The site studied on the Mastigocoleus ATP-dependent Clp protease adapter protein ClpS posed a problem of mixed chemistry. Its helices presented greasy methionines and valines beside a glutamate, a histidine and a largely polar loop, so a nanobody had to cover nonpolar surface without stranding polar groups.

The target sequence was: MSVETIEKRSTSRKIAPRYRVLLHNDPFNSMEYVVQVLLTTVPSLTQPQAVSIMMEAHTSGVALVITCALEHAEFYSETLKENGLTSTIEPED

The starting nanobody (VHH) was: QVQLVESGGGSVQAGGSLRLSCAASGSTSSISVTGWFRQAPGKEREGVAALIISFGVTYYANSVKGRFTVSLDNAKNTVYLQMNSLKPEDTALYYCAAGRESYWNLLSESSYDYWGQGTQVTVSA

Backbone model:
């Protein structure tokens, strides 16, 4: 029995679903362009991270850019696409 | 507008080492990628190593991975190819190349705009 369990059922706070922003292979744009678009689109990335993401997309076909709330994931993915890159999002779970 | 001059070739016995140099002059600030190619007698020229200058990323043909290392001395505008554990099949004319943009086919000649005249490497059994 646990009345405490009922009271702790939720701290009224809703945990937002998280989404993965993916970058797909890009055989057309230069590496410098891809890295620049990643850095300007997702400000939390460092240059080494952007280079690693680009290299992984090339070698594996797809790379994780960032995991975040849906609204940010949609913004990042749409901005990548507006700059000529190929991007999708998917639920983390 | 960019001139490339290779040096450091020579003869060595198998298992030995050589370091090739590629001195660049001219409009070198426009160069984003540099690479090394080789051509053995009767064969097509093939890419062996590349360096993306702005990111410090290196790329190697499978046949030379772990044995060859490409590096850059910015102060001297000179690219190096350190070749260790040399084998007779490494015998070839080695070319330095430079490109204005870094595209994914880094070991393809089409990615490079400027070429040196080549330096001979001969590896005896």
């Amino acid at each position: 029995m646990s009345v405490e369990t009922i009271e702790k059922r939720s701290t009224s706070r809703k945990i937002a679903p998280r989404y993965r922003v993916l970058l797909h292979n890009d055989p057309f744009n230069s590496m410098e362009y891809v890295v620049q678009v990643l850095l300007t689109t997702v400000p939390s990335l460092t240059q080494p991270q952007a280079v690693s993401i680009m290299m992984e997309a090339h070698t594996s076909g797809v790379a994780l850019v960032i995991t975040c709330a849906l609204e940010h994931a949609e913004f990042y993915s749409e901005t990548l696409k507006e700059n000529g890159l190929t991007s999708t999002i998917e639920p983390e779970d | 507008q960019v001139q490339l001059v290779e040096s450091g070739g020579g003869s060595v016995q198998a298992g030995g080492s050589l370091r090739l140099s590629c001195a660049a002059s001219g409009s070198t600030s426009s160069i984003s990628v540099t690479g090394w190619f080789r051509q053995a007698p009767g064969k097509e020229r093939e890419g062996v190593a590349a360096l993306i200058i702005s990111f410090g990323v290196t790329y190697y043909a499978n046949s030379v991975k772990g044995r060859f290392t490409v590096s850059l001395d910015n102060a001297k505008n000179t690219v190096y190819l350190q070749m260790n554990s040399l084998k007779p099949e490494d015998t070839a004319l080695y070319y330095c190349a430079a490109g204005r943009e870094s595209y994914w086919n880094l070991l393809s000649e089409s990615s490079y705009d400027y070429w040196g005249q080549g330096t001979q490497v001969t590896v005896s059994a």

Residues were numbered sequentially along each chain, not by an antibody scheme. Every structure and outcome came from computational prediction, with nothing measured at the bench.

In the starting model, binder I52, F55, S102, W104 and L106 surrounded target M31, while binder V57 and Y59 lay against target M55. This design served as the current lead, the one from which a script made each candidate and against which it was judged.

The first candidate carried F55I and W104F, and it ranked worse. Binder F55 in CDR2 had covered target M31, E32, V35 and V51. Binder W104 in CDR3 had touched target P27, M31, M54, M55 and H58 and hydrogen-bonded to the D26 backbone. Both swaps reduced side-chain size, but no reliable pose emerged to show which mattered.

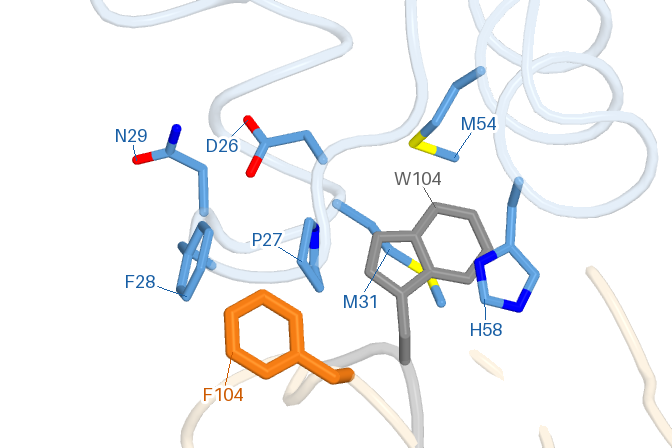
W104F is overlaid on the earlier pose near target D26, M31 and H58, with the old side chain gray, the new one orange and target residues blue. Throughout, dashed lines are the polar contacts of just the one model drawn; the discussion ignores those that don't recur across predictions.

Combining S32N, Y59D, S102I and Y103L was predicted to destabilize the complex. Binder S102 had formed a backbone-to-backbone hydrogen bond with target M31, and binder Y103 had rested on target N29 and S30. Branched isoleucine may have crowded that close approach, although the candidate's placement was too uncertain to tell.

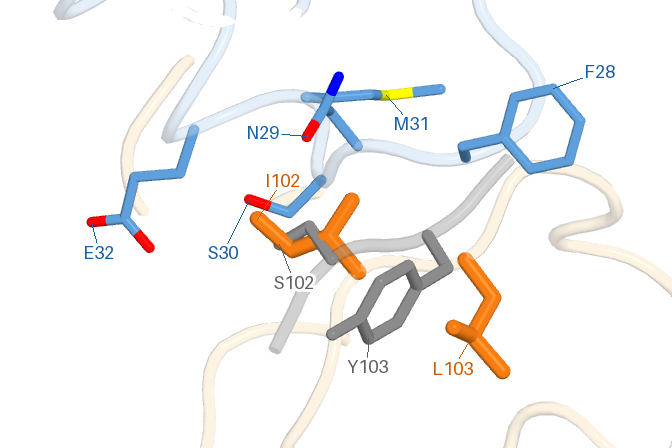
S102I and Y103L are shown along target residues F28 to E32.

The pair S32N and E101M ranked below the current lead. Binder S32 had only grazed target E32, as binder E101 had target S30 and E32. No trustworthy pose resulted, and such marginal contacts did not explain the decline.

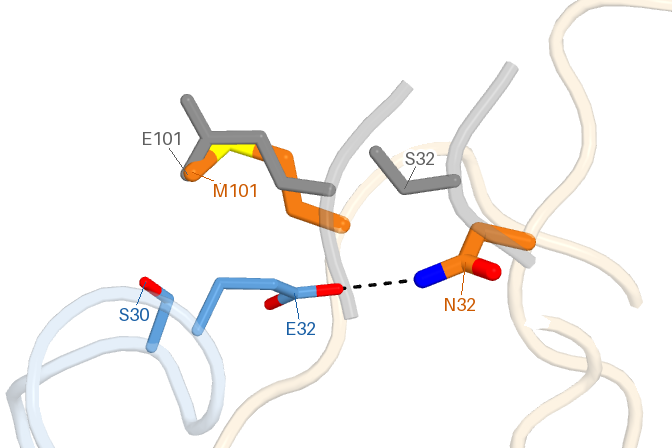
E101M and S32N appear beside target S30 and E32.

With S32D, F55W, Y59D and S102T, the next candidate ranked worse. Its contacts could not be established. In the old pose, one new carboxylate would have approached acidic target E32 and another would have replaced the ring against target M55, suggesting charge repulsion and lost nonpolar packing.

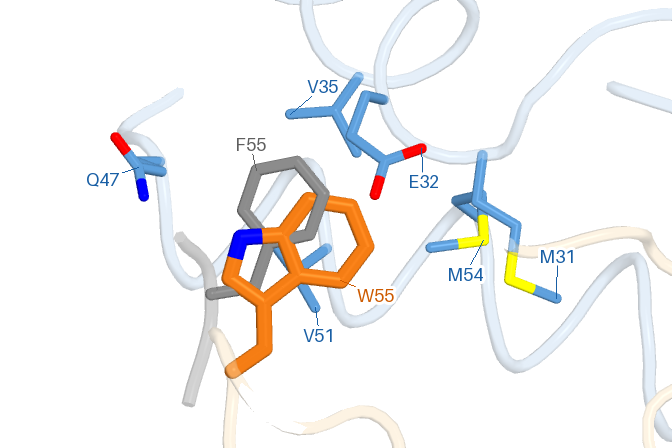
F55W is shown among target M31, E32, V35 and V51.

The swaps Y59Q, S102D, Y103N and L106M were together predicted to destabilize the complex. They removed the binder rings lying on target M55 and on target N29 and S30, and put an acid where serine had hydrogen-bonded to target E32. Each was a plausible cost, but the new geometry remained unresolved.

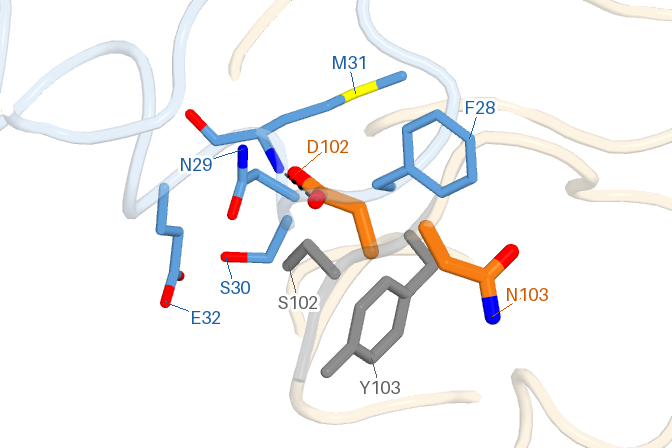
S102D and Y103N are drawn with target N29, S30, M31 and E32.

A candidate bearing E101R and W104N ranked worse. Arginine might have complemented target E32, but asparagine could hardly have replaced tryptophan's broad face against target M31, M54 and H58. Without a dependable pose, that reading stayed an inference.

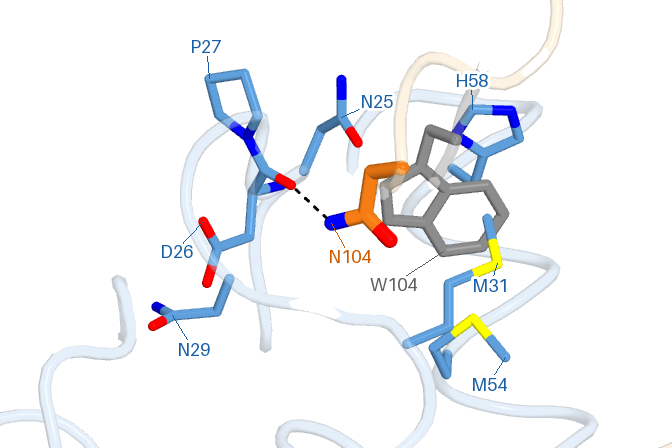
W104N appears with target D26, M31, M54 and H58.

Rewriting CDR3 with E101H, S102L, Y103N and W104S lowered the ranking. This stretch had contacted the target from D26 across to H58, and the altered nanobody could not be placed with confidence. Losing two adjacent aromatic side chains probably removed much of its packing.

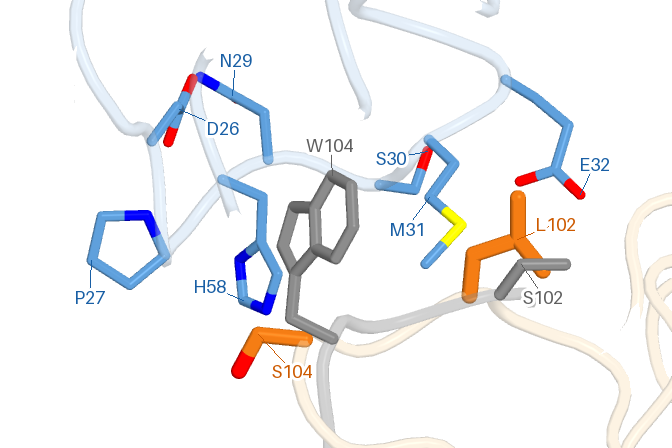
W104S and S102L are overlaid on the earlier pose near target D26, M31, E32 and H58.

For F55N with S102F, the prediction was a less stable complex. One swap took a nonpolar ring away from target V35 and V51, while the other added a ring where the binder backbone met target M31. A gap and a clash were both conceivable, though no settled pose showed either.

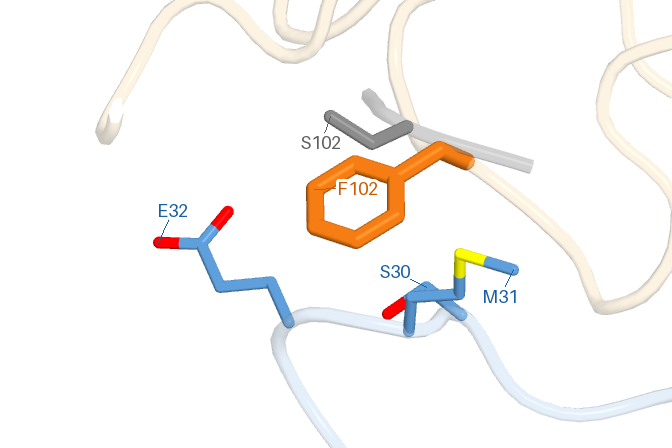
S102F is shown next to target S30, M31 and E32.

Next came F55W, V57Y, Y59Q and S102N, which ranked worse. The CDR2 swaps reshaped the surface that had met target V35, V51 and M55, enlarging two side chains. The added bulk may have fitted poorly, but the replacement contacts were indeterminate.

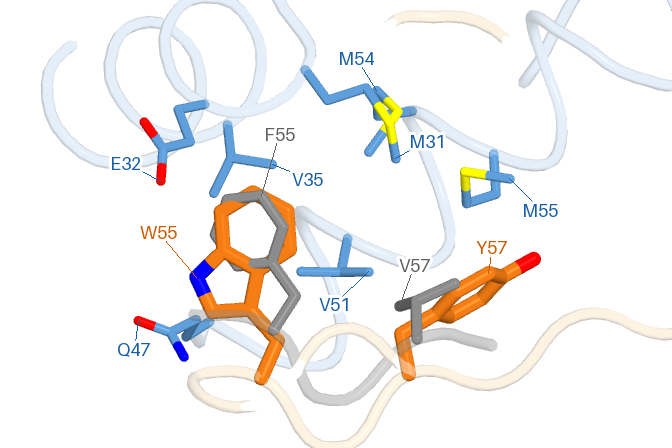
F55W and V57Y are drawn with target V35, V51, M54 and M55.

The set F55I, Y59T, E101M and L106F was predicted to destabilize the complex. Both CDR2 rings gave way to smaller, branched residues, while binder L106 grew beside target M31. No credible pose was found. F55I had now appeared in two poorer candidates, though never by itself.

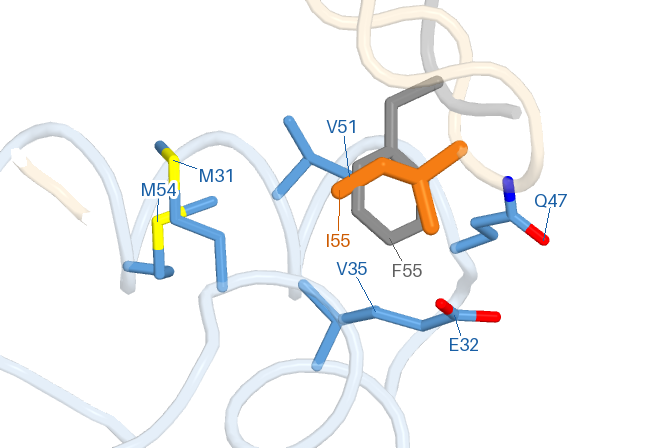
F55I appears among target M31, V35, V51 and M54.

Introducing S32E and I52R gave a worse ranking. Binder I52 had made nonpolar contact with target M31, an awkward partner for arginine, and the binder's new glutamate would have sat near target E32. Misplaced charge was a reasonable suspicion, which the uncertain model could not confirm.

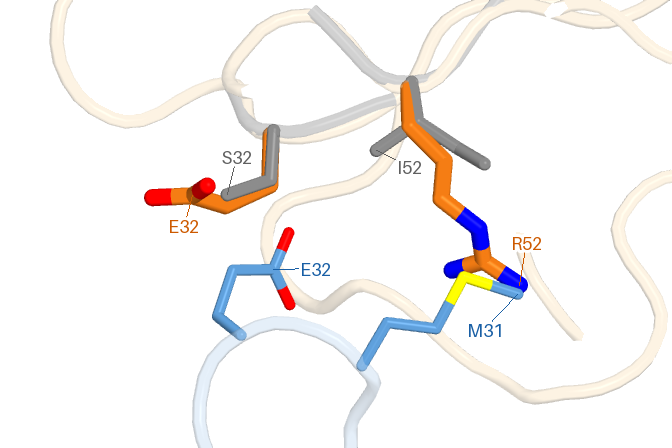
I52R and S32E are overlaid on the earlier pose beside target M31 and E32.

The candidate with Y59F and S102H fell behind the current lead. Phenylalanine preserved the ring that had met target M55, whereas histidine added bulk at the backbone contact with target M31. Crowding at binder position 102 seemed the likelier cause, but the pose was unreliable and neither swap was tested alone.

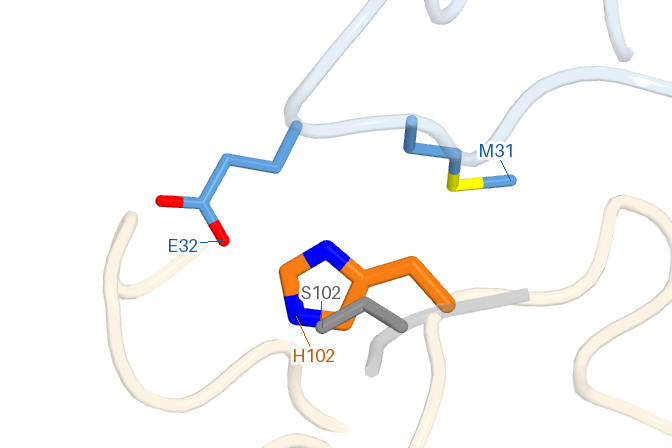
S102H is shown with target M31 and E32.

Together, I52L, S102A, W104F and N105G were predicted to stabilize the complex greatly, and this candidate became the current lead. Binder L52 still touched target M31. Binder A102 gave up serine's hydrogen bonds to target E32 but kept both the packing and the backbone bond with target M31. Binder F104 lost the hydrogen bond to target D26 and the contacts with P27 and M55, yet retained target M31, M54 and H58 and now lay against N25, D26 and V34.

Where binder N105 had made no steady contact, G105 formed a backbone hydrogen bond with target H58. Elsewhere, binder Y59 reached target T59, and binder F55 left target M31. Glycine's flexibility and the smaller ring may have let CDR3 seat more snugly. No single swap could claim the gain, and W104F had earlier belonged to a poorer candidate, so its companions evidently mattered.

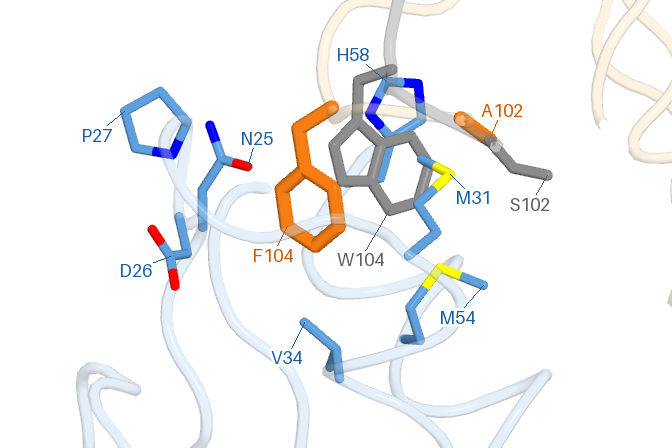
W104F and S102A are drawn with target N25, D26, M31, V34, M54 and H58.

Adding I31L and T34A in CDR1 ranked better, and both were carried forward. Neither binder position held a steady target contact before or after, so contacts offered no explanation. An indirect effect on loop shape was possible.

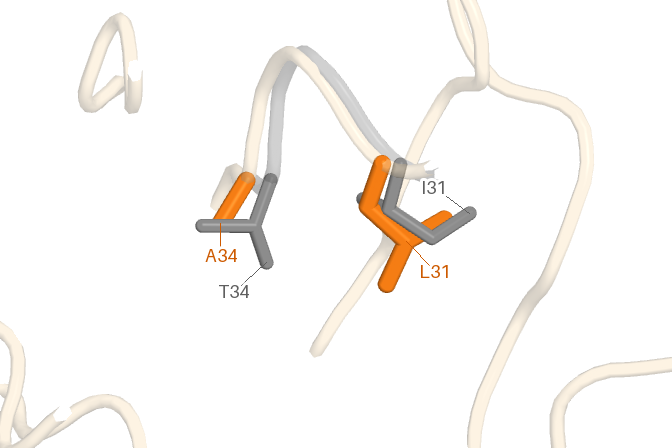
I31L and T34A are shown with no target residue close enough to draw.

The CDR3 swaps E109P and S111N were predicted to stabilize the complex and joined the current lead. Old and new residues alike lacked lasting contact with the target. Proline restricts backbone motion and might have steadied the loop, but the contacts left the gain unexplained.

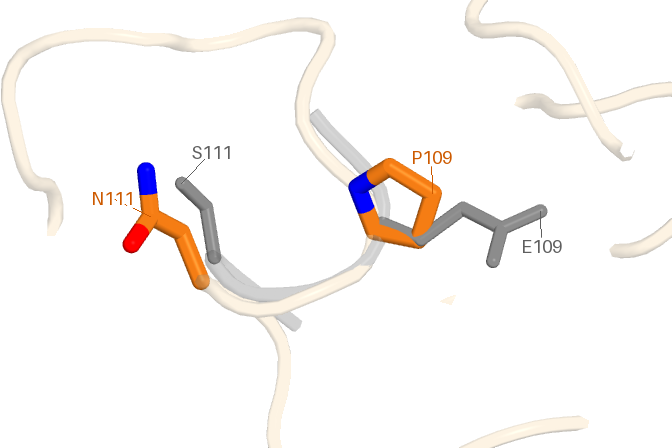
E109P and S111N appear without any target residue in drawing range.

A candidate with L52M and S54L ranked far worse and was dropped. Binder M52 kept target M31 and also reached target M54, but binder L54 could only rest against target E32, where serine had made a hydrogen bond. Farther away, binder F104 lost target A57, and binder L106 lost its backbone bond to target H58. The added nonpolar contact apparently did not repay the lost hydrogen bonds and the disturbance to CDR3.

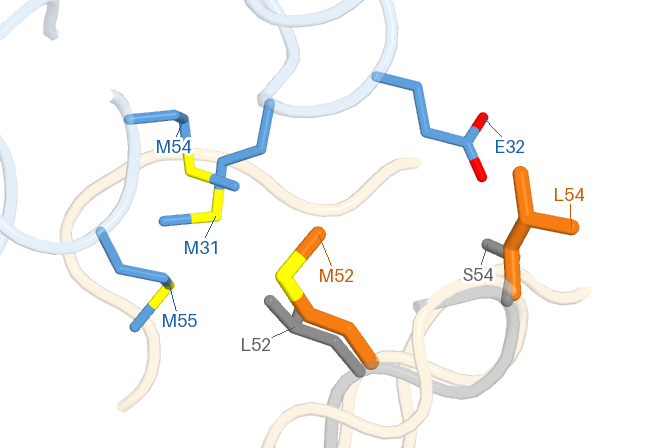
L52M and S54L are shown with target M31, E32, M54 and M55.

The best design overall carried I31L, T34A, I52L, S102A, W104F, N105G, E109P and S111N. It ranked far better than the start and had a confidently predicted interface.

Its sequence was: QVQLVESGGGSVQAGGSLRLSCAASGSTSSLSVAGWFRQAPGKEREGVAALLISFGVTYYANSVKGRFTVSLDNAKNTVYLQMNSLKPEDTALYYCAAGREAYFGLLSPSNYDYWGQGTQVTVSA

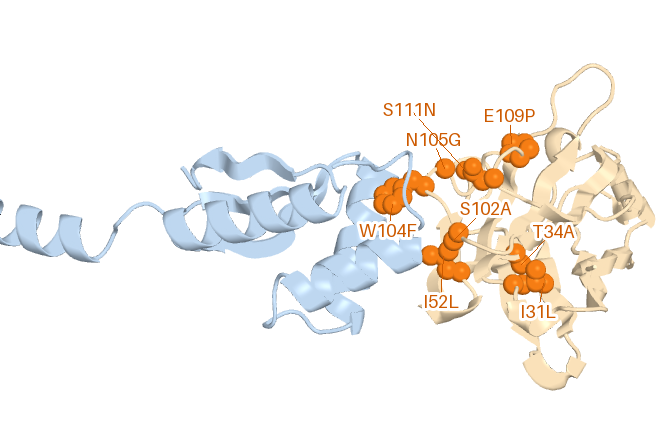
The whole final complex is shown with the target pale blue, the binder pale orange and side chains that differ from the start as orange spheres.

The predictions favored a binder that enclosed target M31 with nonpolar side chains and anchored CDR3 through its backbone. Binder L52, A102, F104 and L106 supplied that enclosure, with the F104 ring spanning from target N25 and D26 to V34, M54, A57 and H58. Small residues suited binder positions 102 and 105: the alanine backbone bonded to target M31, while the glycine backbone, along with that of L106, bonded to target H58.

Around this core, the favored design kept aromatic binder F55 on target V35 and V51, binder V57 and Y59 on target M55, and binder Y103 on target N29 and S30. The binder's small polar S32 and S54 provided hydrogen bonds to target E32. Changes to avoid included anything larger than serine at binder position 102, loss of the interface rings, new charges beside the target methionines, acids near target E32, and a greasy replacement for binder S54. Because all swaps were made in groups, these preferences remained inferences from the predicted rankings.